A minibinder for the YHS domain-containing (seleno)protein from Marinobacter

The target is the YHS domain-containing (seleno)protein from Marinobacter.

Target sequence: MGVTWRFASAENRAKFETNPEAYAPVYGGYCAWAVSQGYLAKGDPKHWTVRDGKLYLNYNQDIQDRWLADTENFIRLGNENWPAVLER

Starting minibinder: NDKQFYIDQSEEAIEKLQELIAEESYSKSAGRALRHSFAFLKKAAENYGLSSSFDDVTEEQVRKVSTLDELKKYSEKLLTIAEKVLAKVRSVQ

Structure prediction before any mutation:
Amino acid sequence: MGVTWRFASAENRAKFETNPEAYAPVYGGYCAWAVSQGYLAKGDPKHWTVRDGKLYLNYNQDIQDRWLADTENFIRLGNENWPAVLER
Amino acid sequence: NDKQFYIDQSEEAIEKLQELIAEESYSKSAGRALRHSFAFLKKAAENYGLSSSFDDVTEEQVRKVSTLDELKKYSEKLLTIAEKVLAKVRSVQ
């Protein structure tokens, strides 16, 4: 399965263990779309996206689809809100 | 469509706010939970045409909460808003 790179094999697991920073979700694992909107919601590991070497999580399929429809804009907004959104 | 997301988040906000109303002492974690509920509800209200619900509840007021009485007061105000948001989200197509 092409989307199970994280733990699909011992090699993928070993790569994760030697570079855990590359596999830690951005935004603390919170939903990337929610962070782009200025609040926190849980991220679901089942709804992951890797883009430009960074791991993003979203709340569910509908939110992931919304986020993917304008990914660059939502990443820009999320980066503007993070980490200040934690202290709101 | 993101309707289910807003239902879920509104229900979580209601549950959290009810917990804050039941607190017997103030804590910084309770204050943070209040502010996080405010941030979600403010945005949800904007998205669903309920911005006027926040005419007399501001981010500055919520950020300054530091006593049990203030925590309960603003949690009750936000709970009323959260119930309106949830009802609105459930009512639209």

Every structure and every binding outcome described here is a computed prediction, and nothing has been measured in a laboratory.

The first design carries Asp2Asn + Asp8Glu, both on the binder's first helix. In the starting design, Asp2 forms a salt bridge with the target's Arg66, while Asp8 hydrogen-bonds to the target's Tyr59 and rests against it. The double mutant is a poorer predicted binder, so the starting design remains the working design. Asn2 still hydrogen-bonds to Arg66, and Glu8 keeps both of Asp8's contacts, but the binder's Tyr6 loses its contact with the target's Trp33. A likely reason is that neutral asparagine cannot supply the charge that pairs with arginine, though the two mutations are not separated.

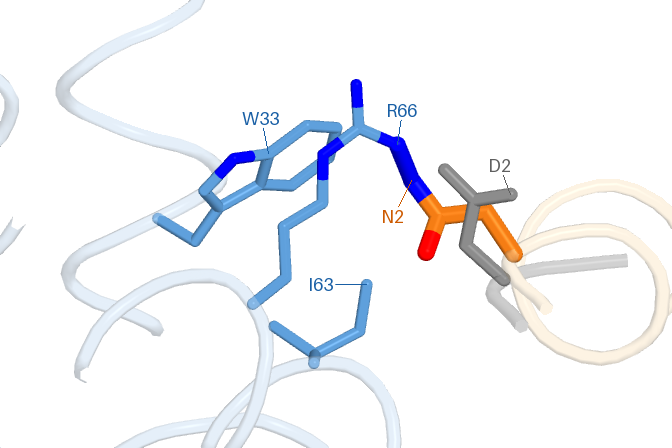
Close-up of Asp2Asn near the target's Trp33, Ile63 and Arg66, with the old side chain in gray, the new one in orange and the target's residues in blue. In every panel, a dashed line is a polar contact in that particular model; the discussion ignores those that don't recur across predictions.

Next comes Phe5Gln, also on helix 1. Phe5 lies against five target residues: Trp33, Tyr39, Ala41, Tyr59 and Ile63. The prediction puts this design far behind, and the working design is unchanged. The model no longer places the binder with any confidence, so there are no new contacts to read. Glutamine is polar and lacks an aromatic ring, which probably suits this largely aromatic and greasy surface badly.

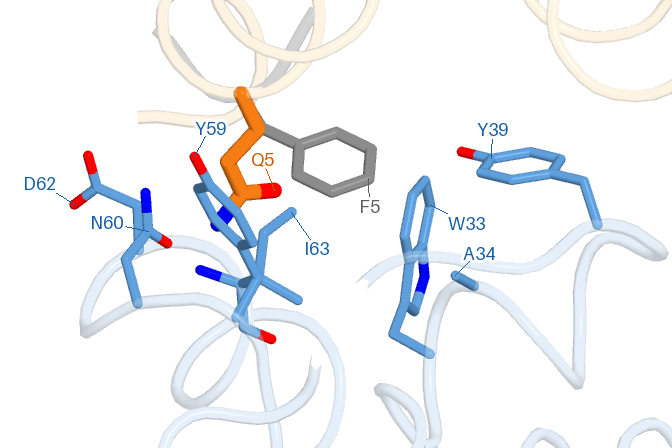
Close-up of Phe5Gln, with the variant laid onto the earlier design's pose, beside the target's Trp33, Tyr39, Tyr59 and Ile63.

His36Val + Glu59Asp changes helix 2 and helix 4. His36 touches the target's Leu40 and hydrogen-bonds through its side chain to the backbone of Leu86; Glu59 makes only slight contact with the target's Arg88. Together the mutations make a much poorer predicted binder, and neither is kept. The predicted complex loses its definition at both positions. Valine's side chain cannot hydrogen-bond, which may explain part of the drop, but the share owed to Glu59Asp is unknown.

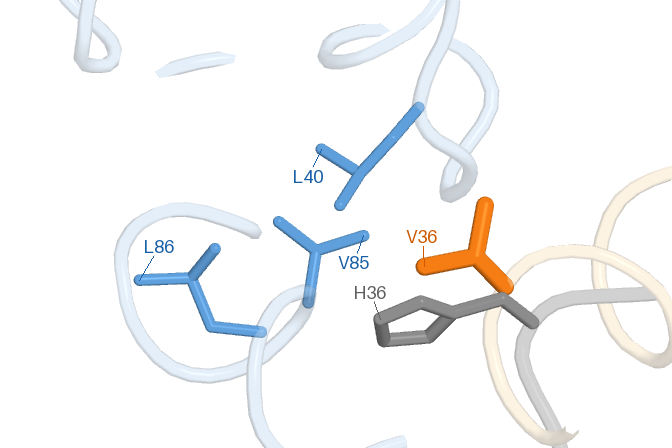
Close-up of His36Val near the target's Leu40, Val85 and Leu86.

The following design has Asn1Glu + Asp8Asn. Asn1, in the loop before helix 1, grazes the target's Asp62, and Asp8 has the Tyr59 contacts already described. This pair falls far behind in the prediction, so the working design stays as it was. No trustworthy arrangement emerges for either new residue. One plausible contributor is Glu1, which would bring a negative charge close to the negative Asp62, but the loss of charge at position 8 could matter as well.

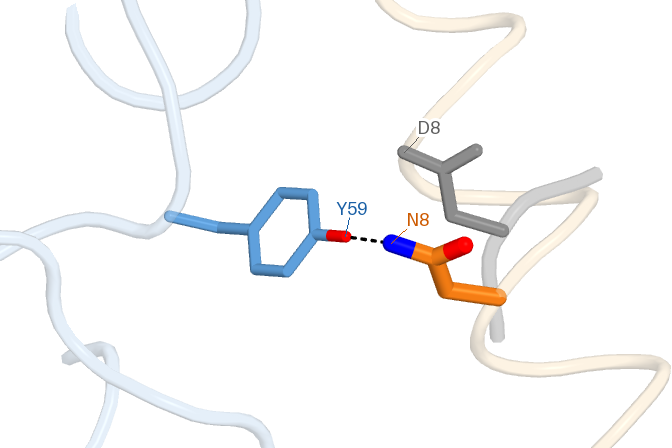
Close-up of Asp8Asn beside the target's Tyr59.

Asp2Glu + Gln9Met comes next, with both positions on helix 1. Asp2 holds the salt bridge to Arg66, and Gln9 has only light contact with the target's Leu40, Ala41 and Tyr59. The design comes out ahead in the prediction, and both mutations pass into the working design. Glu2 keeps the salt bridge and also lies along Arg66, while Met9 now rests on Tyr39 and Ala41. The likely reason is that both new side chains cover more of the target without giving up the charge pair, although the gain cannot be divided between them.

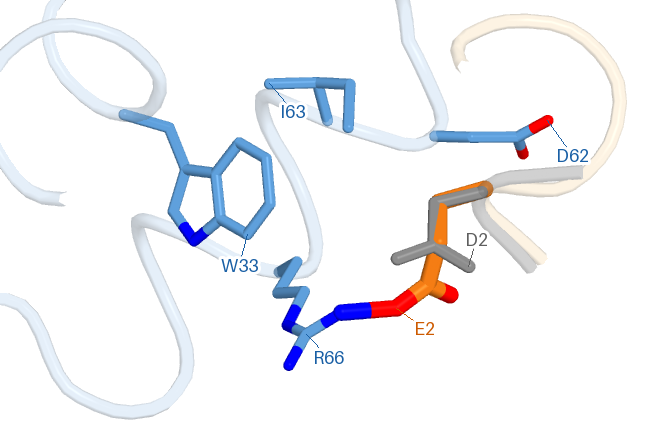
Close-up of Asp2Glu near the target's Trp33, Asp62, Ile63 and Arg66.

On that background, Glu2Tyr + Tyr6Phe is tried. Glu2 has its salt bridge and contact with Arg66; Tyr6, further along the same helix, has only a light touch on Trp33 and Tyr39. This version is a poorer predicted binder, and the working design keeps Glu2 and Tyr6. Tyr2 reaches Trp33, Ile63 and Arg66, and Phe6 sits against Trp33, yet the binder's His36 loses its contact with Leu40. Tyrosine touches more residues than glutamate did but has no negative charge to offer Arg66, which may be what costs it.

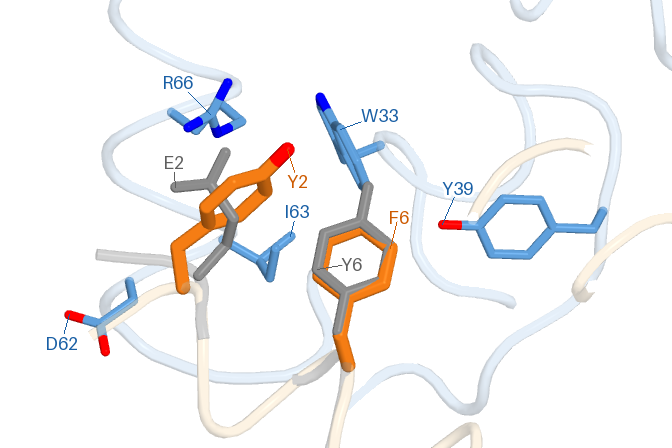
Close-up of Glu2Tyr and Tyr6Phe near the target's Trp33, Tyr39, Ile63 and Arg66.

Tyr6Phe is then made alone, starting from the same light contacts with Trp33 and Tyr39. By itself it yields a better predicted binder, and Phe6 joins Glu2 and Met9 in the working design. Phe6 now lies firmly against Trp33. Removing the hydroxyl leaves a fully nonpolar ring, probably a better match for tryptophan. The result also clarifies the previous design: with Tyr6Phe favorable alone, the setback there points to Glu2Tyr.

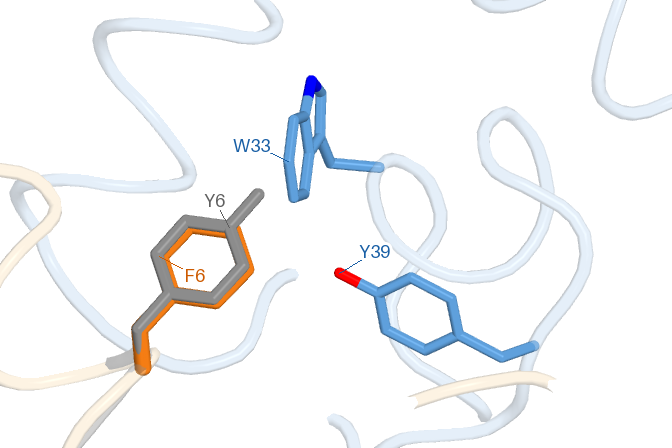
Close-up of Tyr6Phe near the target's Trp33 and Tyr39.

Asn1Ile + Asp8Arg returns to two positions already seen. Asn1 still only brushes Asp62, and Asp8 still hydrogen-bonds to Tyr59 and rests on it. The prediction ranks this design far below the working design, which does not change. The model offers no dependable position for either side chain. Arginine is larger than aspartate and reverses its charge, so it probably cannot stand in for it beside Tyr59, but the part played by Asn1Ile is unresolved.

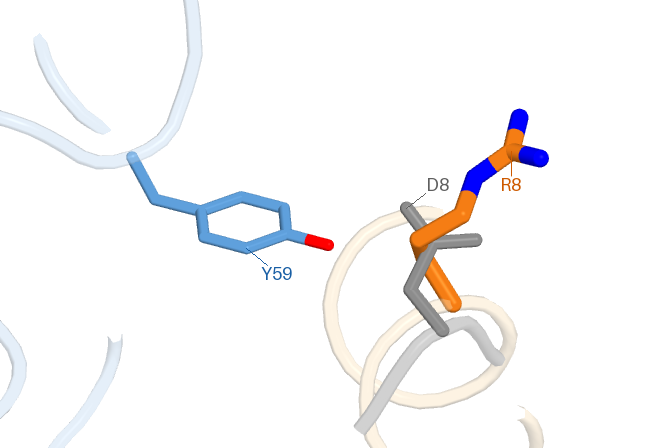
Close-up of Asp8Arg beside the target's Tyr59.

Phe40Ile moves to helix 2, where Phe40 lies against the target's Tyr39. The mutant is a far poorer predicted binder, and Phe40 stays. Confidence in the binding arrangement is lost altogether. Isoleucine is still greasy, so hydrophobic character alone seems insufficient here; the smaller side chain has no aromatic ring to set against Tyr39, a likely source of the loss.

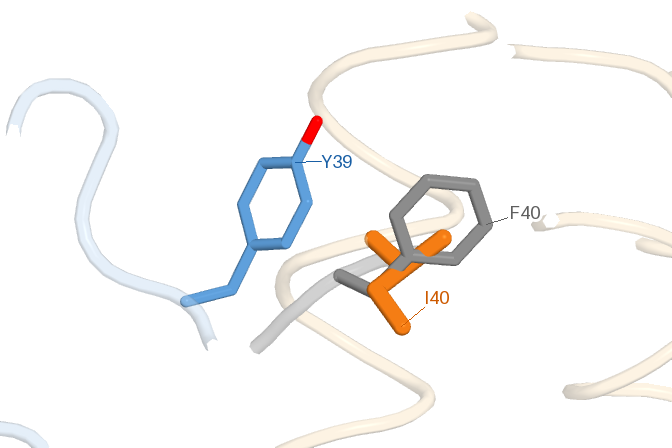
Close-up of Phe40Ile beside the target's Tyr39.

Arg35Leu is on the same helix. Arg35 rests on the target's Arg88 and hydrogen-bonds through its side chain to that residue's backbone. Replacing it leaves the design far behind in the prediction, so Arg35 is retained. Leu35 still touches Arg88, but the hydrogen bond is gone, and the binder's own Arg63 now lies near Arg88, like charge facing like charge. Leucine's inability to hydrogen-bond through its side chain probably accounts for at least part of the penalty.

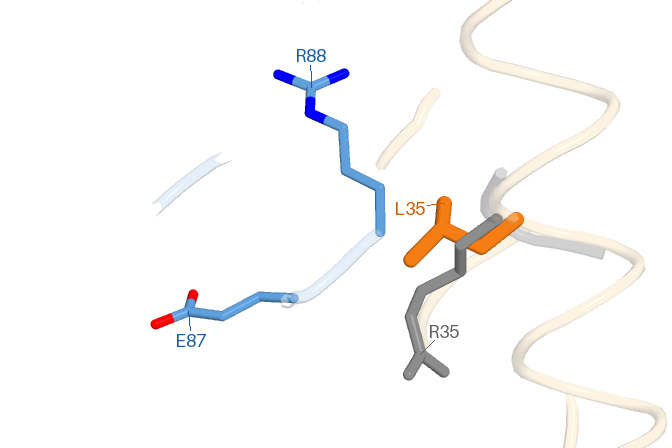
Close-up of Arg35Leu near the target's Glu87 and Arg88.

Asn1Ser + Phe5Tyr pairs the loop position with the phenylalanine of helix 1. Asn1 grazes Asp62, and Phe5 covers Trp33, Tyr39, Ala41, Tyr59 and Ile63. The pair makes a much poorer predicted binder, and neither mutation is adopted. On contacts alone this is surprising: Tyr5 keeps all five neighbors and adds a hydrogen bond to Tyr39, while the backbone of Ser1 hydrogen-bonds to Asp62. The contacts do not explain the result. A polar hydroxyl placed among greasy neighbors may carry a cost, but that is only a possibility.

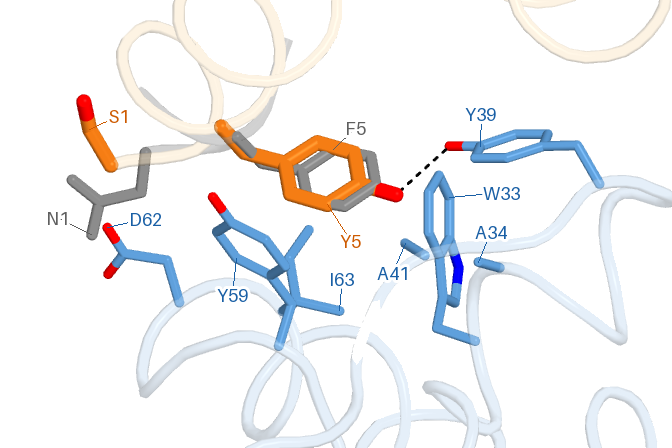
Close-up of Phe5Tyr and Asn1Ser near the target's Trp33, Tyr39, Tyr59, Asp62 and Ile63.

Phe5Gln is now made again, this time with Glu2, Phe6 and Met9 in place around it. Phe5 has the same five target neighbors as before. The design once more lands far behind in the prediction, and the working design holds. The binding arrangement again becomes uncertain. The improved surroundings evidently do not make up for the lost ring, in keeping with the idea that a polar side chain is poorly suited to this spot.

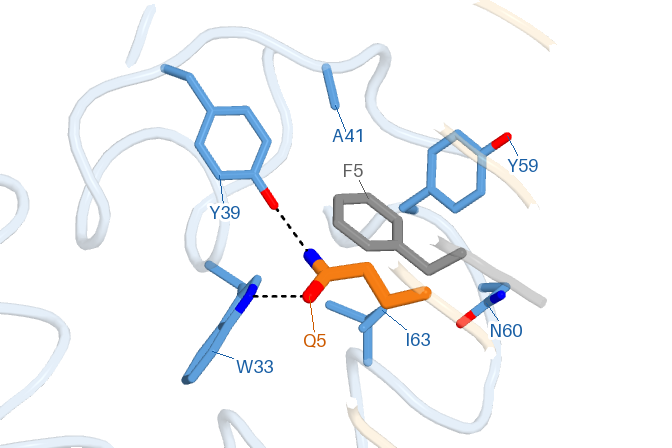
Close-up of Phe5Gln, made on the later working design, near the target's Trp33, Tyr39, Ala41, Tyr59 and Ile63.

Arg35Tyr + Lys43Tyr changes two positively charged residues of helix 2. Arg35 has its contact and hydrogen bond at Arg88, and Lys43 lies against the target's Gln37 and Tyr39. With both replaced, the design is a far poorer predicted binder, and both original residues remain. Neither tyrosine is placed reliably. Tyrosine lacks the positive charge and the long, flexible reach of arginine and lysine, which may be the problem, but the pair does not show which loss matters more.

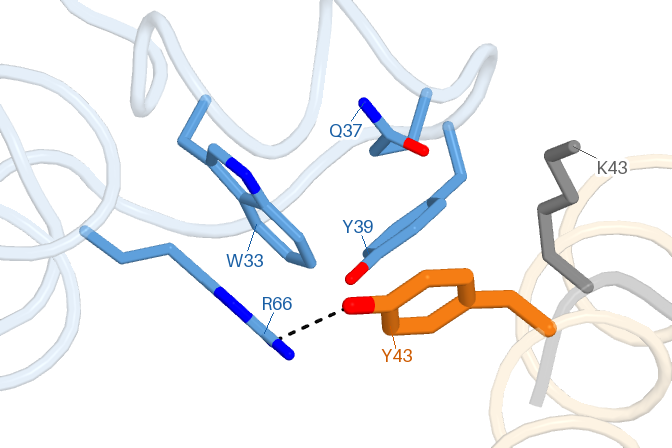
Close-up of Lys43Tyr near the target's Trp33, Gln37, Tyr39 and Arg66.

Met9Leu tests one of the newer residues on helix 1. Met9 rests on Tyr39 and Ala41. The prediction finds the two versions about equal, and the working design keeps Met9. Leu9 holds both contacts and adds Tyr59. Both side chains are nonpolar and similar in size, which probably explains why they are interchangeable here.

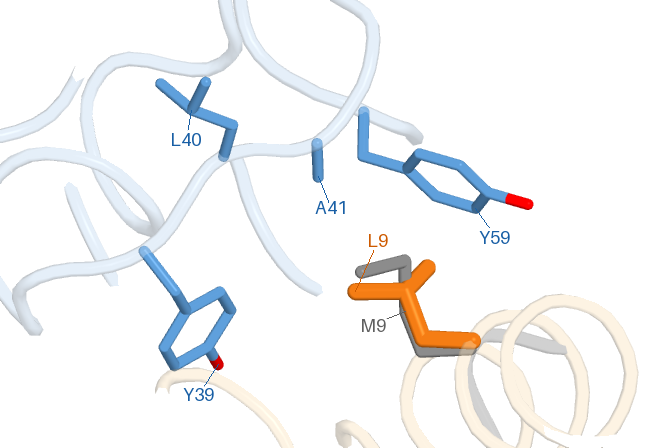
Close-up of Met9Leu near the target's Tyr39, Leu40, Ala41 and Tyr59.

Met9Pro changes the same position, with the same contacts to Tyr39 and Ala41 at stake. It leaves a far poorer predicted binder, and Met9 stays. The model can no longer settle the complex. Proline is known to disrupt helices, so the damage probably reaches beyond this one side chain to the helix that carries much of the interface.

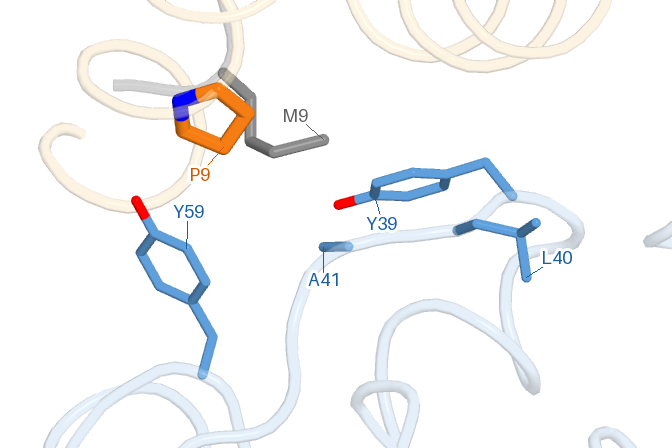
Close-up of Met9Pro near the target's Tyr39, Leu40, Ala41 and Tyr59.

Phe6Asn replaces the ring that lies against Trp33. The design drops far behind in the prediction, and Phe6 is kept. No confident placement survives. Asparagine is small and polar, and it probably leaves Trp33 without a suitable partner.

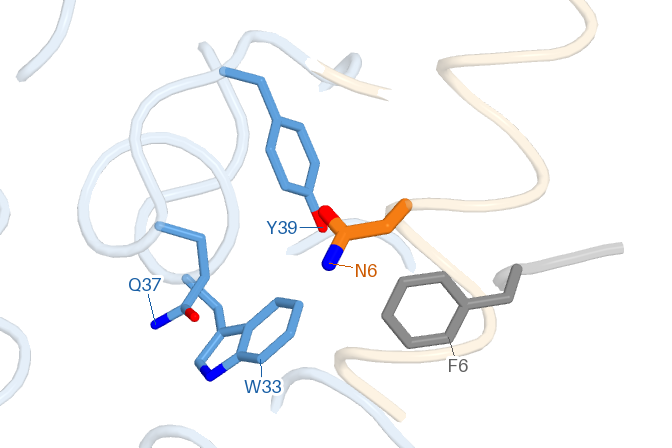
Close-up of Phe6Asn, with the variant laid onto the earlier design's pose, near the target's Trp33, Gln37 and Tyr39.

The best design overall is therefore the starting sequence with Asp2Glu, Tyr6Phe and Gln9Met, and it is predicted to bind far better than the start.

Final design: NEKQFFIDMSEEAIEKLQELIAEESYSKSAGRALRHSFAFLKKAAENYGLSSSFDDVTEEQVRKVSTLDELKKYSEKLLTIAEKVLAKVRSVQ

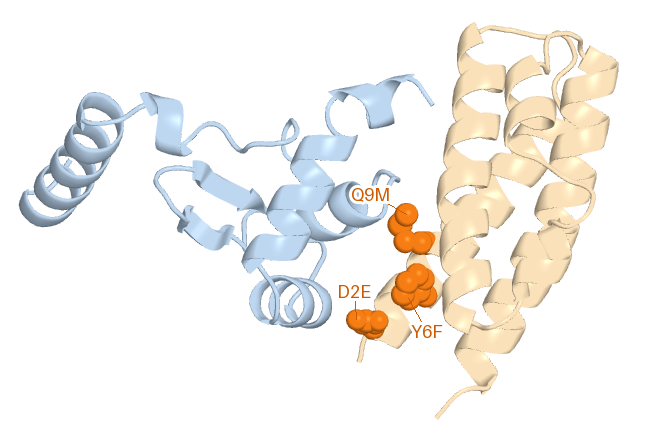
The whole final complex, with the target in pale blue, the binder in pale orange and the side chains that differ from the start shown as orange spheres.

For this target, the predictions favor a binder whose first helix presents a mostly greasy, aromatic face with acids beside it. Position 5 wants phenylalanine, against Trp33, Tyr39, Ala41, Tyr59 and Ile63: glutamine fails there twice, and tyrosine fails in company with a change at position 1. Position 6 also favors phenylalanine, against Trp33, over tyrosine and especially over asparagine. Position 9 accepts methionine or leucine equally, but not proline.

Position 2 favors an acid facing Arg66, with glutamate the best choice seen, although its advantage over aspartate was tested only alongside Gln9Met. Aspartate at position 8, beside Tyr59, is best left alone, since every replacement does worse, though each was paired with another mutation. On helix 2, position 40 needs phenylalanine against Tyr39, and position 35 needs arginine to hydrogen-bond to the backbone of Arg88. Lysine at position 43 and histidine at position 36 look worth keeping, on the weaker evidence of one paired design each. What to avoid, above all, is putting polar side chains in the aromatic patch, giving up the charge facing Arg66, or breaking the first helix. A longer list of contacts is no guarantee either, as the tyrosines at positions 2 and 5 show.